# Antibody Fv variants against the chloroplast ATP synthase epsilon chain

The starting design is an antibody Fv that has no well-defined position on its target, the chloroplastic ATP synthase epsilon chain from Pentapetalae. Every structure and every effect on binding here is a computed estimate, and none has been measured.

Target sequence: MTLLKLCVLTPNQIVWDSEVEQIILSTSSGQIGILPNHIPIATALNIGILRLNSNGQWFSIALMGGVARIANNAITILVKDAKVR

Starting design: VH: EVQLVQSGAEVKKPGASVKVSCKASGYDIILYGMHWVRQAPGQGLEWIGGIIPAVDKAYYRRKFQGRVTMTADTSTSTVYMELSSLRSEDTAVYYCARLGPFLSPDPPYLDYWGQGTLVTVSS VL: DVQVTQSPSSLSASVGDRVTITCRSSQSVKPGSRINSLSWYLHKPGKAPQLLIYDISNRASGVPDRFSGSGSGTDFTLTISSLQPEDFATYYCLQQRNFLPTFGQGTKVEIK

A model of the two together, with the target as the first chain:
């Protein structure tokens, strides 16, 4: 089973670092659903919610300002602040 | 086409400050990092610091802390480096260089460089 | 802090010679690491530095195939298989650890 490598960072810490099955990134400009083999994208973030599925369970991370980059089944998100909900 | 165009040469006296600009085109600066690197006459390349515009965070080499400030203006796609309390040893060519791939699964490197700005500090 | 040491500091060679420059880092580098990488740059006076090799061994776009990089652990090598007149320059290795790059001291290559 192909998984996504998710890393969520602030300048001072790693907030999340694991393989996940699926990600939904909701921003003020819309939603991006990410499964394995998604095309490369890079996007700025203002305020958003990251939902991730790990072992069949959904988790949410609130995101404040930053950037997300998706390529080669890896998602890296750097934000000013993040809170796991 | 990615381009980094820097401001022109400067001549300064010891104790003054200099502010060098680096205007980026062909990409969105919020999606990348930017480093500043200098070369003094007869010396090698020296990293000064870098900025991550997306999170307003700058990192400086320890020897420059207290004398250097890096800022970004995303509305003009321009990054600035200001170096204060100039000394003759600060005479150098100053380069901006884009950190890419940034936040990628791929290993990072400095992919695009500005043309350089000569700063001369003399009495 | 990472220490990066190049050798030699300078060399003279003839067109067609094989040239080898070494770079040693105080921190181990693995290929494909997004937090700890090793790259090589060419720098000529009056011009901006130019990327040659990234991630130890990958040639940047437009770089001639006479340039190659190799190495593992803490020891890395840039090789120019057949030196050309345009290869007169100073060469730098760079280790980027997270957001903190460290340059080697440089190796000046002079053409006889």
């Amino acid at each position: 089973m192909t998984l996504l490598k998710l890393c969520v960072l602030t300048p001072n810490q790693i907030v999340w670092d694991s393989e996940v099955e699926q990600i939904i990134l909701s921003t003020s400009s819309g939603q991006i659903g990410i499964l394995p083999n998604h095309i490369p994208i890079a996007t700025a973030l203002n305020i958003g919610i990251l939902r991730l599925n790990s072992n069949g369970q959904w988790f949410s991370i609130a995101l404040m300002g930053g950037v997300a980059r998706i390529a080669n089944n890896a998602i890296t998100i750097l934000v000013k602040d993040a809170k796991v909900r | 086409e990615v381009q980094l165009v820097q401001s022109g040469a400067e001549v300064k006296k010891p104790g003054a400050s200099v502010k060098v600009s680096c205007k980026a085109s062909g990409y969105d600066i919020i999606l990348y990092g930017m480093h500043w690197v200098r070369q003094a006459p007869g010396q090698g390349l020296e990293w000064i610091g870098g900025i991550i515009p997306a999170v307003d965070k700058a990192y400086y080499r320890r020897k420059f802390q207290g004398r250097v400030t890096m800022t970004a203006d995303t509305s003009t796609s321009t990054v600035y480096m200001e170096l204060s309390s100039l000394r003759s040893e600060d005479t150098a060519v100053y380069y901006c260089a884009r950190l890419g791939p940034f936040l990628s699964p791929d290993p990072p490197y400095l992919d695009y460089w500005g043309q350089g700005t000569l700063v001369t500090v003399s009495s | 802090d990472v220490q990066v040491t190049q050798s030699p500091s300078s060399l003279s060679a003839s067109v067609g010679d094989r040239v080898t420059i070494t770079c040693r880092s105080s921190q181990s580098v693995k290929p494909g690491s997004r937090i700890n990488s090793l790259s090589w740059y060419l720098h000529k006076p009056g011009k901006a530095p130019q990327l040659l090799i990234y991630d130890i061994s990958n040639r940047a776009s437009g770089v001639p195939d006479r340039f190659s990089g190799s190495g593992s652990g803490t020891d890395f090598t840039l090789t120019i298989s057949s030196l050309q007149p345009e290869d007169f320059a100073t060469y730098y290795c760079l280790q980027q650890r997270n957001f903190l790059p460290t340059f080697g001291q440089g190796t000046k290559v002079e053409i006889k």

Residues are numbered sequentially along each chain, not by an antibody scheme. Each mutant is made from, and compared with, the best design so far, called the reference.

## Around the CDR loops

Swapped into the reference, heavy-chain A54F is predicted to impair binding. It puts an aromatic ring in place of a methyl group in CDR-H2, but neither version docks reliably, so contacts cannot explain the loss.

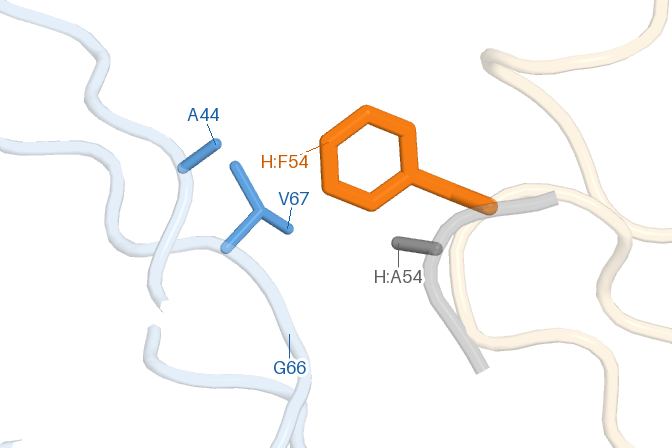
Heavy-chain A54F with target A44, G66 and V67, showing the old side chain in gray, the new one in orange and target residues in blue. These views use one predicted model apiece and draw its polar contacts as dashes; some don't hold up in repeat predictions, and the text doesn't count them.

Introduce heavy-chain A54W and the result is a predicted decline in binding. The Fv's placement remains uncertain. With two aromatics faring worse than alanine, this position may have little use for bulk.

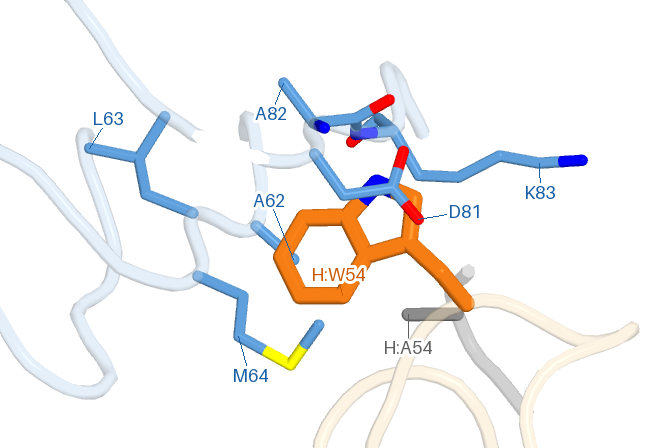
Heavy-chain A54W with target A62 to M64 and D81 to K83, the old binder laid onto the new pose.

All told, the heavy-chain P105D mutant is expected to bind more weakly. Aspartate adds a charge to CDR-H3 and removes proline's backbone constraint, but there is no dependable structure to show whether either matters.

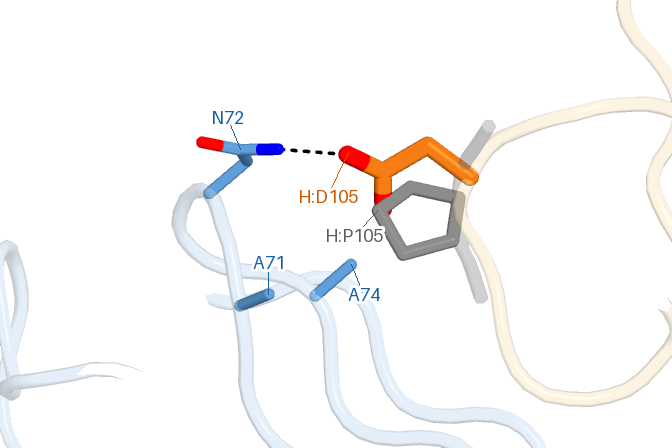
Heavy-chain P105D with target A71, N72 and A74.

The short version for light-chain R34L: worse predicted binding. CDR-L1 trades a positive charge for a hydrophobic side chain. The docking is unresolved before and after, leaving the cause open.

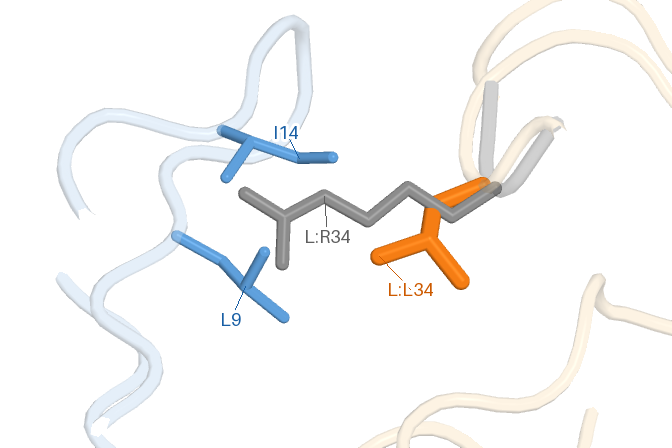
Light-chain R34L with target L9 and I14, the old binder laid onto the new pose.

Against the target, heavy-chain L31F is predicted to perform far better than the reference. The Fv now takes up a defined position, with this CDR-H1 phenylalanine resting on target strand residues A42, T43 and V67. A broad ring plausibly covers these small side chains better than leucine can, giving the Fv an anchor. This mutant becomes the reference.

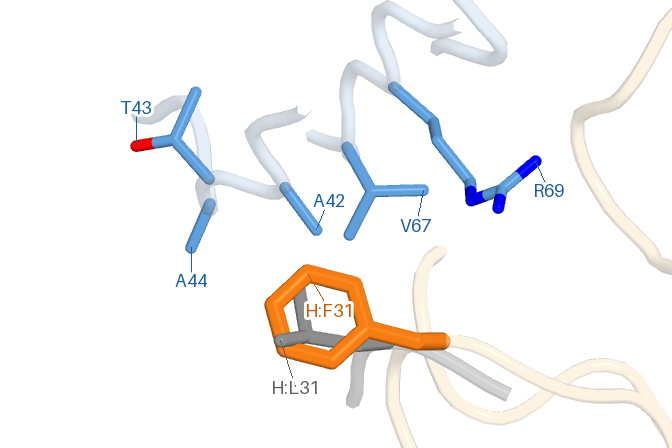
Heavy-chain L31F with target A42, T43, A44, V67 and R69.

## The target's strands and P11 loop

Placed in the new reference, heavy-chain F102I weakens predicted binding. Both side chains reach target L78 from CDR-H3, but the Fv shifts. Heavy-chain I52 gains contact with target P11, and light-chain F99 with target P11 and L78. Meanwhile, heavy-chain F31 leaves target T43 and V67, and heavy-chain Y59 loses its hydrogen bond to the target P11 backbone. The new contacts apparently do not make up for disturbing the anchor.

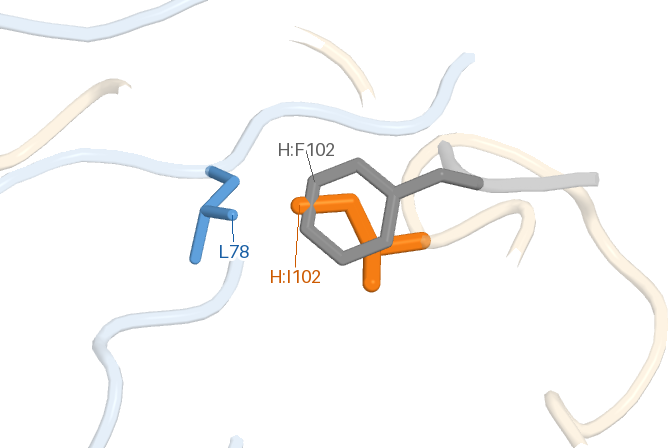
Heavy-chain F102I with target L78.

Introducing heavy-chain K57M brings a steep decline in modelled binding. The CDR-H2 lysine lies against target P11, whereas the mutant has no settled placement. Methionine is similarly long and flexible, so the charged tip may matter, although no salt bridge is seen to account for that.

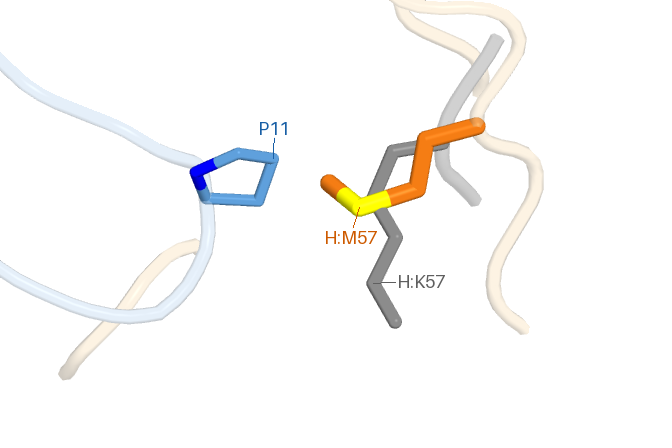
Heavy-chain K57M with target P11.

Overall, light-chain R34L, now tried alongside heavy-chain F31, is predicted to bind far more weakly. In this reference the arginine lies against target C7 and T76 and hydrogen-bonds to the threonine. Leucine is shorter and its side chain cannot make that bond, which may be why the defined docking disappears.

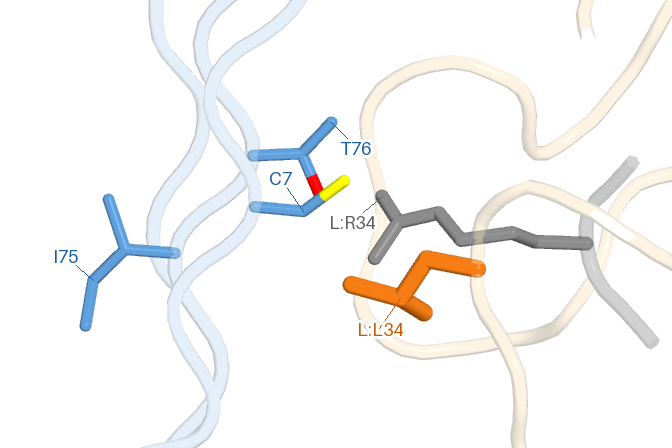
Light-chain R34L with target C7, I75 and T76.

For heavy-chain L103W, the prediction is much worse binding. The CDR-H3 leucine nestles among target V67, R69, T76 and L78, and with tryptophan the Fv can no longer be placed reliably. The indole is probably too large for this spot on the strands.

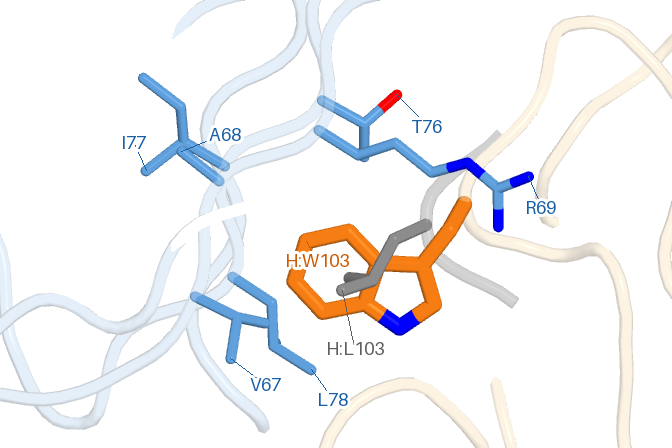
Heavy-chain L103W with target V67 to R69 and T76 to L78.

## CDR-L1 and CDR-H3

The light-chain I35L mutant outperforms the reference in predicted binding. Isoleucine makes no consistent contact, while leucine reaches target I14, and light-chain F99 also settles against target P11. Moving the branch one carbon away from the backbone seems to bring the side chain within reach of a hydrophobic partner. The substitution joins heavy-chain L31F in the reference.

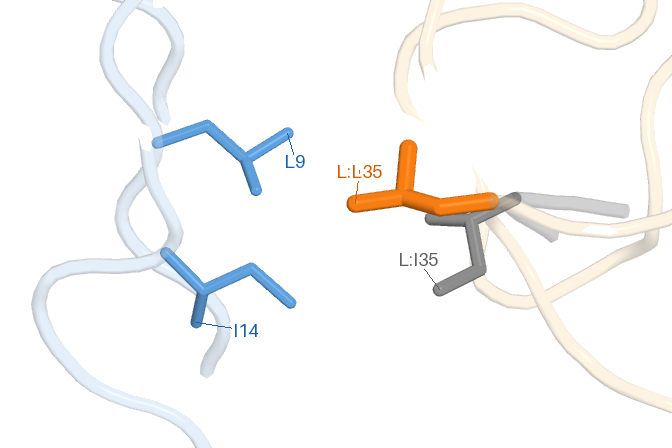
Light-chain I35L with target L9 and I14.

Swapped into this reference, heavy-chain P105D severely impairs computed binding. Proline rests on target A74, whereas aspartate meets target K5 and forms a salt bridge. Light-chain L35 gains target Q13, but heavy-chain K57 loses its packing on target P11, heavy-chain Y59 its hydrogen bond there, and heavy-chain L103 its contact with target L78. Proline's hold on the loop's shape may be worth more than an ion pair, which would also fit the earlier result for this substitution.

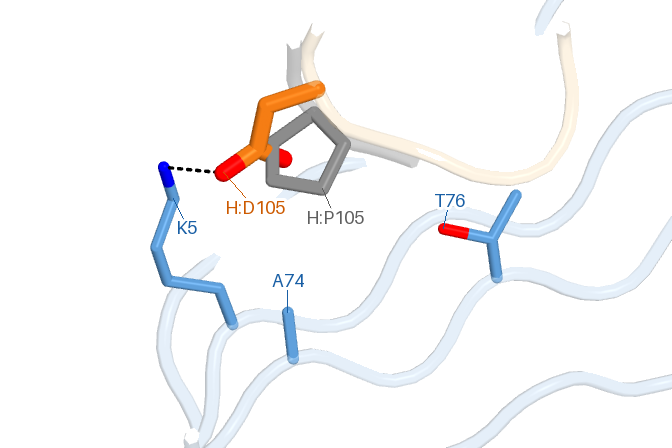
Heavy-chain P105D with target K5, A74 and T76.

Introduce heavy-chain L103D and predicted binding falls sharply. Leucine's contacts with target V67, R69, T76 and L78 give way to an uncertain docking. Despite the nearby arginine, a carboxylate is probably costly to bury beside valine and leucine. Taken with the tryptophan result, this suggests a site suited to a medium-sized hydrophobic residue.

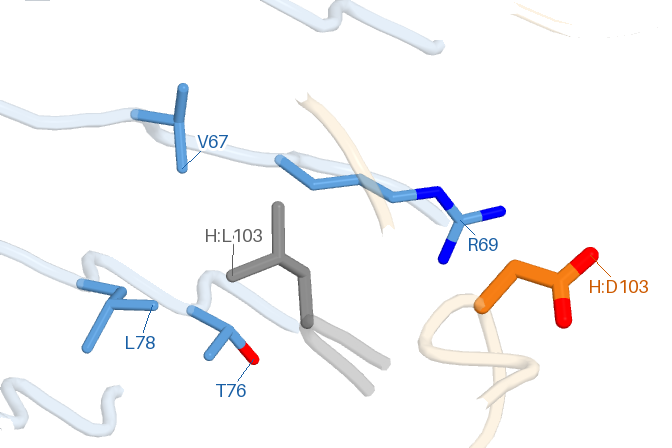
Heavy-chain L103D with target V67, R69, T76 and L78, the mutant laid onto the earlier design's pose.

## Around target P11 and L78

All told, heavy-chain V55E is expected to bind far more weakly. The CDR-H2 valine fits against target L78, V79 and K80, and the mutant finds no clear position. Glutamate could in principle pair with the lysine, but the patch appears to favor compact nonpolar packing.

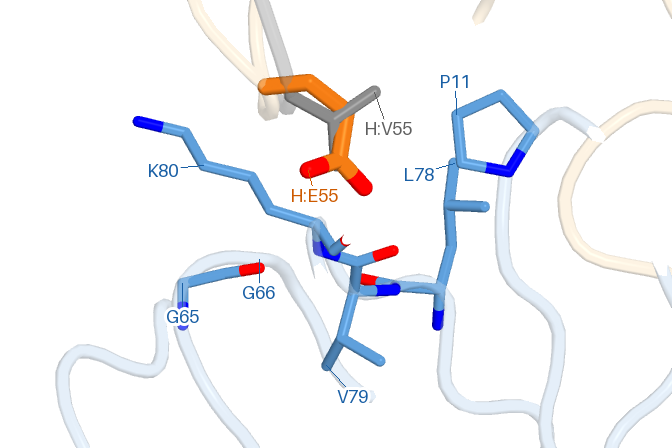
Heavy-chain V55E with target P11, G65, G66, L78, V79 and K80.

In brief, heavy-chain Y59F leaves predicted binding about the same. The CDR-H2 tyrosine hydrogen-bonds to the backbone of target P11, while phenylalanine, lacking the hydroxyl, leans on that proline. Either the packing compensates or the bond contributes little. The reference keeps tyrosine.

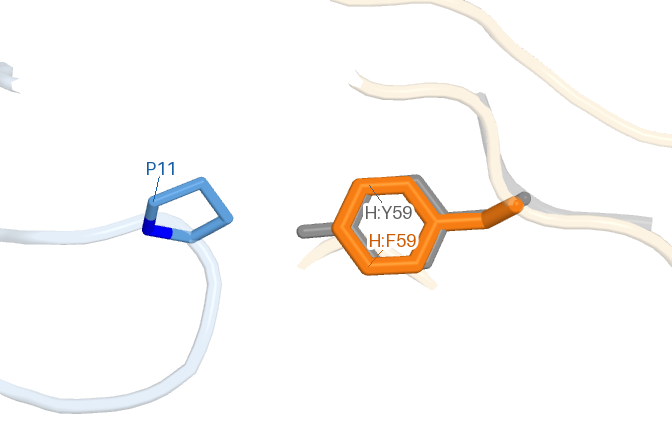
Heavy-chain Y59F with target P11.

Against the target, heavy-chain F102V is predicted to do far worse than the reference. Phenylalanine sits against target L78, while valine only grazes target T76 and L78. Target T76 also loses its packing with heavy-chain L103 and its hydrogen bond with light-chain R34. Both smaller, beta-branched replacements disturb other contacts, suggesting that the ring supports the wider interface.

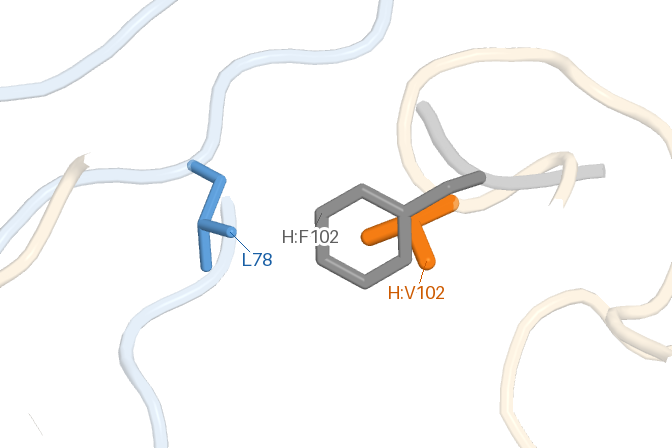
Heavy-chain F102V with target L78.

Put into the reference, light-chain F99E greatly weakens modelled binding. The CDR-L3 phenylalanine lies against target P11, and with glutamate the Fv has no dependable placement. Aromatic rings pair well with proline's nonpolar ring, and a carboxylate is presumably a poor substitute.

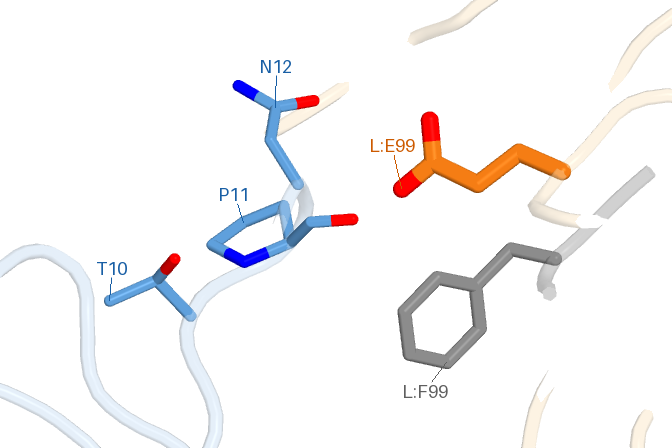
Light-chain F99E with target T10, P11 and N12.

Introduce heavy-chain I52L and the result is a predicted improvement in binding. Both CDR-H2 side chains only brush target L78, and heavy-chain L103 loses its packing on that residue, so the contacts do not explain the gain. This mutant becomes the reference.

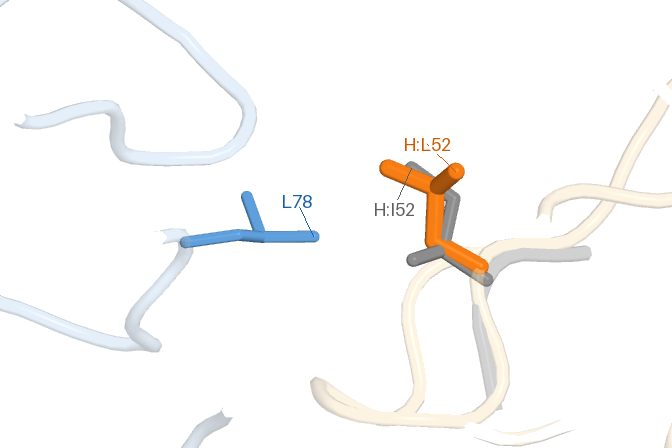
Heavy-chain I52L with target L78.

## The whole interface

The best design overall carries heavy-chain L31F and I52L together with light-chain I35L. It is predicted to bind far better than the starting design, with moderate confidence in the modelled interface.

Final design: VH: EVQLVQSGAEVKKPGASVKVSCKASGYDIIFYGMHWVRQAPGQGLEWIGGILPAVDKAYYRRKFQGRVTMTADTSTSTVYMELSSLRSEDTAVYYCARLGPFLSPDPPYLDYWGQGTLVTVSS VL: DVQVTQSPSSLSASVGDRVTITCRSSQSVKPGSRLNSLSWYLHKPGKAPQLLIYDISNRASGVPDRFSGSGSGTDFTLTISSLQPEDFATYYCLQQRNFLPTFGQGTKVEIK

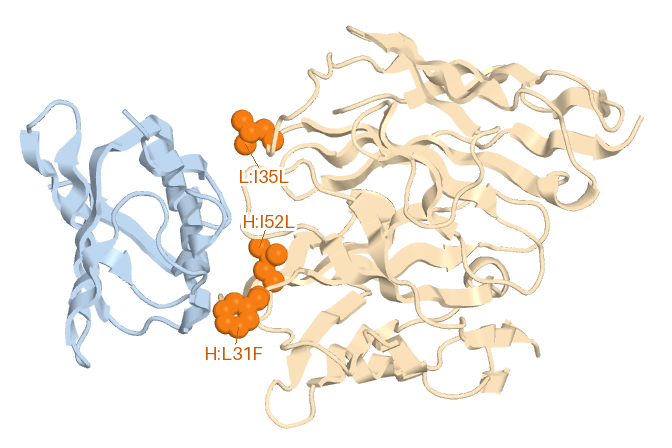
The whole final complex, with the target in pale blue, the binder in pale orange and the side chains that differ from the start as orange spheres.

The predictions favor a binder that covers the target's strands with closely fitted hydrophobic side chains. Phenylalanine at heavy-chain 31, over target A42, T43 and V67, gives the largest gain. In CDR-H3, the preferred residues are heavy-chain F102 against target L78, heavy-chain L103 among target V67, R69 and T76, and heavy-chain P105 beside target A74. Compact heavy-chain V55 suits target L78 to K80. Leucine is favored over isoleucine at light-chain 35, where it reaches target I14, and at heavy-chain 52, where the reason is unclear.

Target P11 is a second center of contact, surrounded by light-chain F99 and heavy-chain V55, K57 and Y59. At the last of these, phenylalanine serves about as well. Polar contacts include the hydrogen bond from light-chain R34 to target T76 and a salt bridge from heavy-chain D56 to target K80, though no mutant tests that aspartate.

The predictions argue against acidic residues at heavy-chain 55, 103 and 105 or light-chain 99, even where a positive target residue lies nearby. They also disfavor tryptophan at heavy-chain 103, smaller branched residues at heavy-chain 102, and nonpolar replacements for heavy-chain K57 or light-chain R34. Large aromatics at heavy-chain 54 also fare worse, at least in the starting design.